User: The target is an Abi family protein from Pasteurella multocida: MKQLSNLEQFISKDRASTFLKFSKGCDIKALNLYFWNVEISCELLKVISGFEVYIRNAILNGIDNSLQDGLFNITFLGALKKKHLSSIFKKVKEIDKNIKFNPKNNIDKSNPIPNLNLAYKSKVVADMKFSFWEDVLNNKVLQSSLNLRIAFPHIPQGKTTSDIQKCIKKIRMIRNRICHNEHLLKKDIMGTLEEIFEVIGYISPDLVEFERNKEQVTNLLRLKPI

The starting nanobody, numbered sequentially along its chain, is: QVQLQESGGGLVQAGGSLRLSCAASGSNGIFSDMDWDRQAPGKQRELVATIDKEKLTEYADSVKGRFTISRDNAKNTVYLQMNSLKPEDTAVYYCNAEKKTSRGDLRGYWGQGTQVTVSS

This is the structural model for those sequences.
């Protein structure tokens, strides 16, 4: 197949017309652009995957250093958005069927947050969505207690949890766009990559060097067919 | 049937400001990307600014710091605040929007354009 129109019946008219538009009606360039978008989305997702793991573990290190019982600190749990509290207790109840707390109800003497067995923590952490790690940096209990240099040893003076949260949110939105097969043609991919490396660098400059030596996003950007 | 209506173009002196608006009608859903493109006489159409449904923005290098895109999701309207206008900003400005179809693809819609002329 040498033209995007050869794929139209398999990818839909709407998707084909999008790439044809960006290629100014050139069907051959549209085909090259279609596959280029797939390739660069995959390579960016590789970098984002590493970022998500590094950020989760950095935040966990900060939580564990800052709060008695870490993630299971009762005051911290009580300050979570209900969706996150519900996700935690959905997993907790799979592990321990004796837990009766209802995260959708008011937290009071008739529905108190229980003391949780710390052995449950690793399974709960493994089940949390990335939006939890984005939101937790603005949790008022953690903000009052967090030694940010434990989580991010190389963070520049003047950077805050809000700066990190803004980056994390942007990266999550781009990750979601990739996972929904939405094109990146109007996104600043290089700027996104540099923001990822900046925040990874707050954790470790060695991680940045490792990721820069592996990533193929920069090479693909140079080869964009339009 | 989706229709895009641009407004706010006109003639302005260099250093001046204009605010473009584009209202989308005929849709009961939220648009994904909403964009402003421009085409100067004898030049190719170029993306000026884009904003997605999460309000993440991108700008052409030539307008960064001078132009601001925003959107009102309740009104399905996108705006372009153009400050510190230069004669090279003279162009027809086009609104376009993408909406996710039931099959998960993005379908594009286009306005007719509004003329912006910046005199020296």
């Amino acid at each position: 197949m040498k033209q995007l129109s050869n794929l139209e019946q398999f990818i839909s008219k709407d998707r084909a017309s999008t790439f044809l538009k960006f290629s100014k009606g050139c069907d051959i360039k549209a085909l090259n652009l279609y596959f280029w978008n797939v390739e660069i989305s995959c390579e960016l997702l590789k970098v984002i995957s590493g970022f998500e793991v590094y950020i989760r573990n950095a935040i966990l290190n900060g939580i564990d250093n800052s709060l008695q019982d870490g993630l299971f600190n009762i005051t911290f749990l009580g300050a979570l958005k209900k969706k996150h509290l519900s996700s935690i207790f959905k997993k907790v109840k799979e592990i321990d069927k004796n837990i009766k707390f209802n995260p959708k109800n008011n937290i009071d003497k008739s529905n108190p947050i229980p003391n949780l067995n710390l052995a449950y923590k690793s399974k709960v952490v493994a089940d949390m969505k990335f939006s939890f790690w984005e939101d937790v940096l603005n949790n008022k209990v953690l903000q009052s207690s967090l030694n940010l240099r434990i989580a991010f040893p190389h963070i520049p003076q003047g950077k805050t949890t809000s700066d990190i949260q803004k980056c994390i949110k942007k990266i999550r939105m781009i990750r979601n766009r990739i996972c929904h097969n939405e094109h990146l043609l109007k996104k600043d991919i290089m700027g996104t990559l540099e923001e990822i490396f900046e925040v990874i660098g707050y954790i470790s400059p060695d991680l940045v060097e490792f990721e820069r030596n592996k990533e193929q996003v920069t090479n693909l950007l140079r080869l964009k067919p339009i | 049937q989706v229709q895009l209506q641009e407004s706010g173009g006109g003639l302005v002196q260099a250093g001046g400001s204009l605010r473009l608006s584009c209202a989308a009608s005929g849709s009961n859903g939220i648009f994904s990307d909403m964009d402003w493109d421009r085409q100067a006489p004898g030049k190719q159409r170029e993306l000026v600014a884009t904003i997605d449904k999460e309000k993440l923005t991108e700008y052409a290098d030539s307008v960064k710091g001078r132009f601001t895109i925003s959107r009102d999701n309740a009104k399905n309207t996108v705006y372009l605040q153009m400050n510190s206008l230069k004669p090279e900003d003279t162009a027809v400005y086009y609104c376009n929007a993408e909406k996710k179809t039931s099959r998960g693809d993005l379908r594009g819609y286009w306005g007719q354009g509004t003329q912006v002329t910046v005199s020296s």

Expert: Every structure and outcome here reflects a computed prediction of the interface, not a laboratory measurement.

User: Does the nanobody's E54->L variant bind more tightly than the starting design?

Expert: No, it is predicted to bind far less tightly. In CDR2, E54 rests against target M173. Leucine might seem a suitable partner for methionine, yet no reliable pose emerges, and that contact does not explain why. The starting design remains the incumbent.

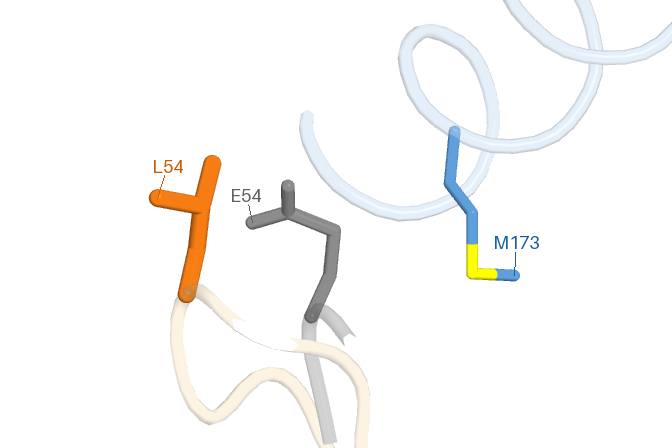
E54->L beside target M173, with the old side chain gray, the new one orange and target residues blue. Dashes in these pictures mark polar contacts in a single prediction; some don't hold up in repeat predictions, and the text doesn't count them.

User: How do D35->E and R107->M together alter recognition?

Expert: Predicted recognition worsens sharply. D35 in CDR1 forms a salt bridge with target K186, as R107 in CDR3 does with target D14. The candidate cannot be placed confidently. Lengthening the acid or removing the positive charge could each be responsible.

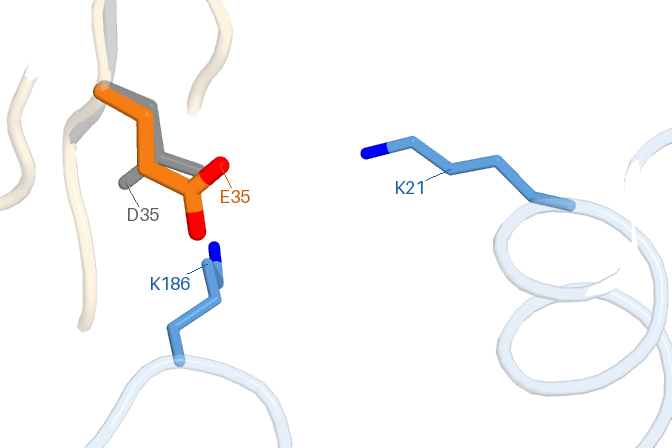
D35->E laid onto the earlier design's pose, with target K21 and K186.

User: Is R103->K an improvement or a regression?

Expert: A predicted regression. R103 in CDR3 only grazes target S12, and lysine keeps its charge, yet the pose becomes uncertain. So faint a contact offers little explanation.

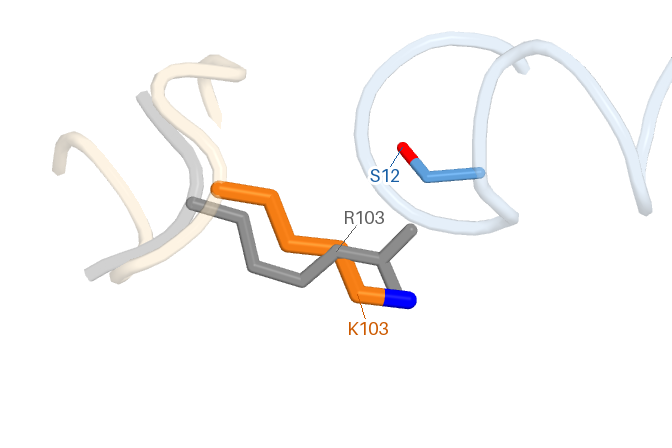
R103->K near target S12.

User: Is a candidate with E54->T and T101->N better, worse or tied?

Expert: Better, as modelled, and it becomes the incumbent. In CDR3, T101 only brushes target D14, whereas N101 hydrogen-bonds to it, plausibly because the amide reaches farther. T54 trades glutamate's packing for light contact with target K169 and M173.

Elsewhere, binder D33 switches a salt bridge from target K186 to K187, while binder E58 and E98 gain bridges to target K170 and R177, respectively. Binder Q44 and T50 lose packing. Neither edit can be credited alone.

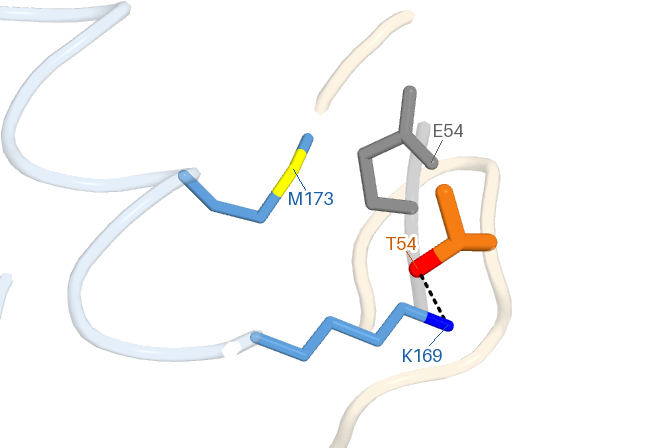
E54->T with target K169 and M173.

User: Any binding penalty from D33->F with G108->T?

Expert: Yes, a large predicted penalty. D33 in CDR1 pairs with target R177 and K187, while G108 in CDR3 skims target T18. No dependable pose remains. Phenylalanine cannot form those salt bridges, a likely cost, though threonine may contribute.

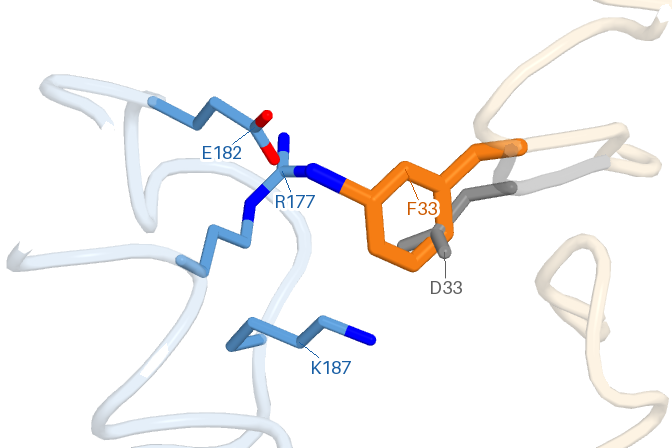
D33->F with target R177, E182 and K187.

User: Does a candidate with E98->W and G108->S bind more tightly than the incumbent?

Expert: No, computed binding is much weaker, with no settled pose. E98 in CDR3 bridges to target R177 and hydrogen-bonds to target H183. Bulky, uncharged tryptophan probably suits this polar site poorly, although the serine near target T18 is not assessed separately.

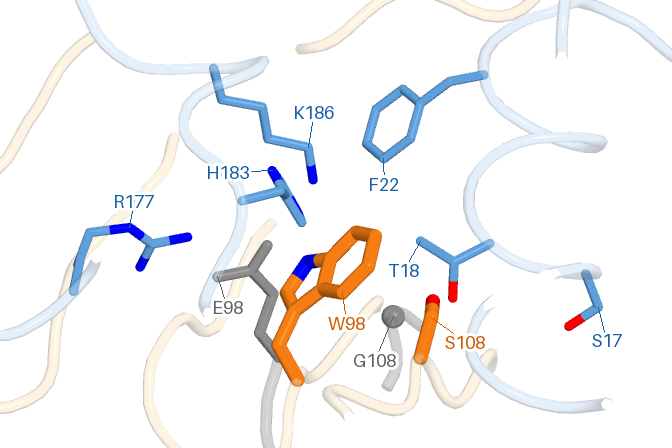
E98->W and G108->S with target S17, T18, F22, R177, H183 and K186.

User: What do D52->A and E58->F do to recognition?

Expert: Modelled recognition worsens. Both sit in CDR2. Position 52 lightly touches target M173 before and after. F58 lies against target K170 but loses glutamate's salt bridge to it, and binder L56 moves its packing from target K170 to M173. The lost attraction may outweigh relief from E58's proximity to the like-charged target D188, though removing D52's charge could also matter.

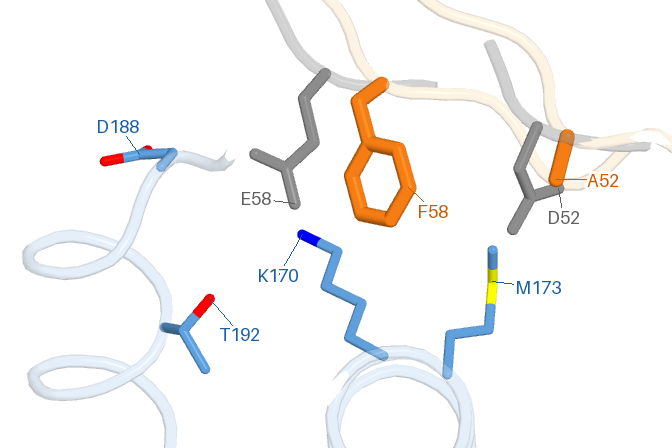
E58->F and D52->A with target K170, M173, D188 and T192.

User: Is D33->Y with T54->Y an improvement or a regression?

Expert: A large predicted regression, without a trustworthy pose. Tyrosine cannot replace D33's salt bridges to target R177 and K187. A second ring might also crowd target K169 and M173, which T54 only brushes.

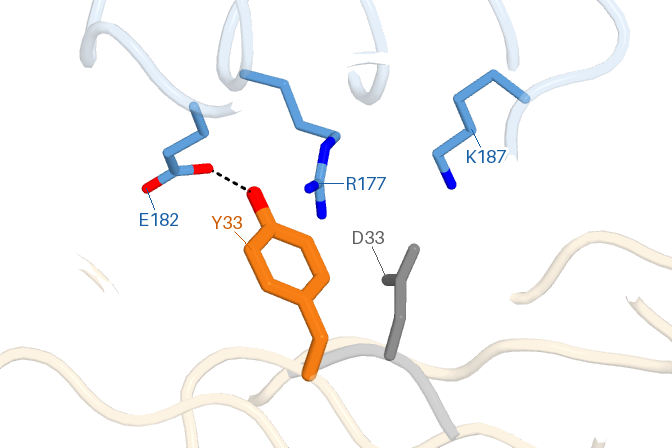
D33->Y with target R177, E182 and K187.

User: Better, worse or a tie for D33->S with D105->N?

Expert: Far worse in the prediction, which cannot place the binder reliably. D105 in CDR3 hydrogen-bonds to target S12 and bridges to target R15. Neither edit adds real bulk, but each removes an acid facing basic target residues, so lost charge is the likelier cause. Which position matters more is unresolved.

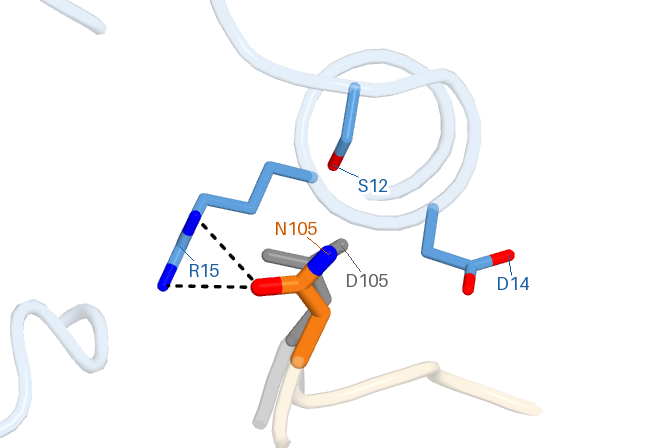
D105->N with target S12, D14 and R15.

User: Does E98->I carry a binding penalty?

Expert: Yes, a heavy one is predicted, and the pose is uncertain. Isoleucine can supply neither the salt bridge to target R177 nor the side-chain hydrogen bond to target H183. This lone edit suggests, consistent with the tryptophan candidate, that the site needs polarity and probably an acid.

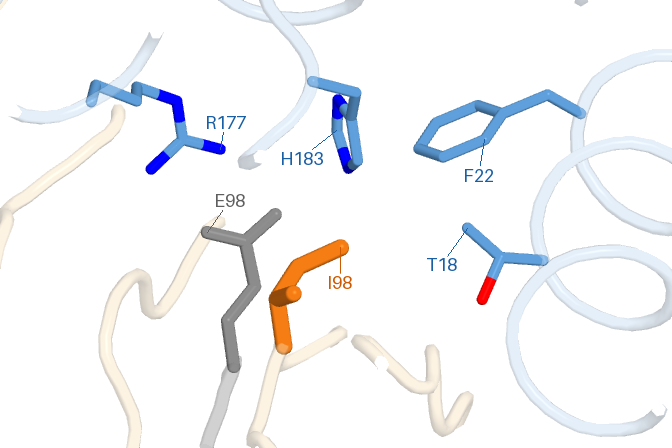
E98->I with target T18, F22, R177 and H183.

User: Do E58->M and N101->A make binding tighter than the incumbent's?

Expert: No, it is expected to be far weaker, and no convincing pose appears. Methionine forfeits the salt bridge to target K170, and alanine the hydrogen bond to target D14. Either loss, or both, could account for this.

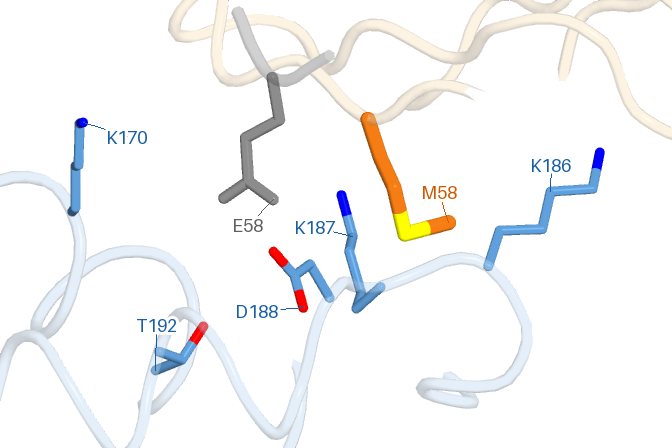
E58->M with target K170, K186, K187, D188 and T192.

User: How does S32->K alter recognition?

Expert: Predicted recognition improves, so K32 joins T54 and N101 in the incumbent. S32 in CDR1 has no consistent target contact, whereas the longer, positive lysine lies against target E182 and forms a salt bridge. That pairing appears to outweigh the loss of binder E98's hydrogen bond to target H183.

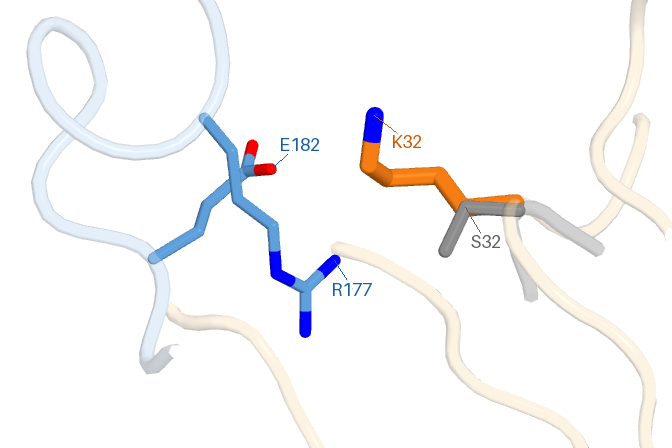
S32->K with target R177 and E182.

User: For binding, is G104->P an improvement or a regression?

Expert: A severe regression, as computed. G104 in CDR3 makes only glancing contact with target R15, and the candidate has no clear pose. Proline restricts the backbone and may distort the loop that presents binder D105 and R107.

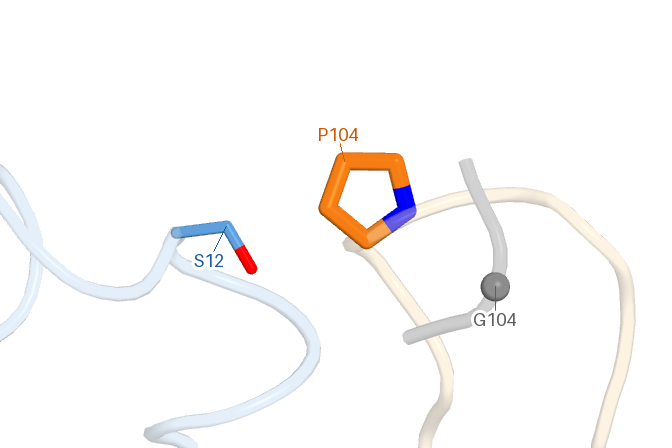
G104->P laid onto the earlier design's pose, with target S12.

User: How would you tag K100->H: better, worse or tie?

Expert: A predicted tie, so the incumbent keeps K100. This CDR3 lysine packs against target E182 and forms a salt bridge with it. Histidine hydrogen-bonds to the same acid, which apparently serves about as well.

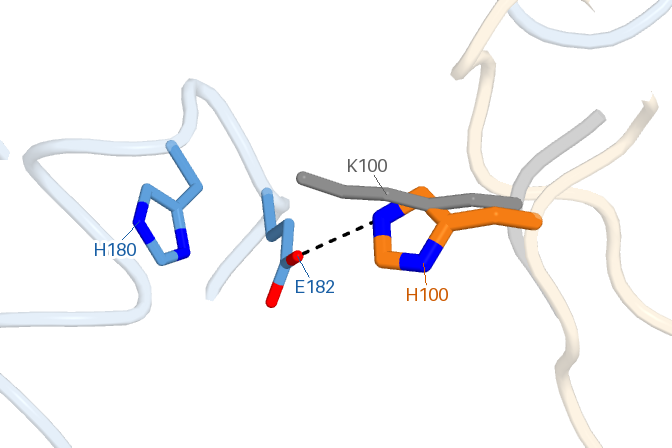
K100->H with target H180 and E182.

User: Any binding penalty from K53->D with G108->L?

Expert: None; the prediction is a gain, and both edits are kept. Where G108 skims target T18, L108 nestles against target S17 and K21 and makes a backbone hydrogen bond to that serine. Position 53 in CDR2 has no stable contact either way, although an acid may suit this largely basic surface.

The pose shifts: binder D33 returns from target K187 to K186, and binder D35 gains a bridge to target K21. Binder D37 and E98 lose bridges to target K186 and R177, respectively. Leucine's packing is a plausible contributor, but the two edits' effects cannot be separated.

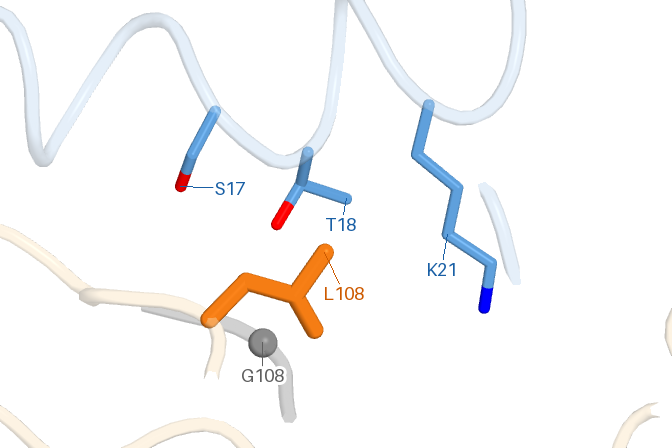
G108->L with target S17, T18 and K21.

User: Which design is best overall?

Expert: The one carrying S32->K, K53->D, E54->T, T101->N and G108->L: QVQLQESGGGLVQAGGSLRLSCAASGSNGIFKDMDWDRQAPGKQRELVATIDDTKLTEYADSVKGRFTISRDNAKNTVYLQMNSLKPEDTAVYYCNAEKKNSRGDLRLYWGQGTQVTVSS

It is predicted to bind far better than the start, with moderate confidence in its interface.

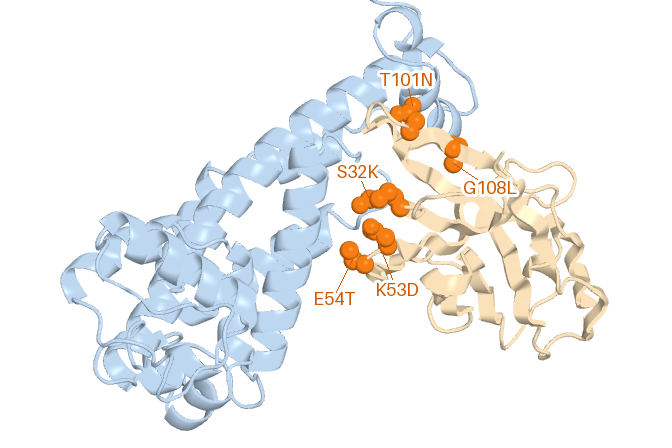
The final complex, with the target pale blue, the binder pale orange and side chains that differ from the start as orange spheres.

User: What does this target want from a binder?

Expert: The predictions favor acids facing its basic residues. In the final model, binder D33, D35 and E98 surround target K186, with D33 also reaching target R177 and D35 reaching target K21. Binder D52 pairs with target K187, and binder D105 with target R15. Binder E58 also seems worth keeping, despite neighboring target D188.

The target's acids favor positive charges or hydrogen-bond donors: binder K32 and K100 at target E182, with histidine tolerated at 100, and binder N101 and R107 at target D14. Binder L47, L56, L108 and W110 supply nonpolar packing, largely against target lysines, while the small T54 meets target M173.

The predictions discourage neutralizing the acids at 33, 58, 98 and 105, though only 98 is changed in isolation. They also disfavor leucine at 54, lysine at 103 and proline at 104.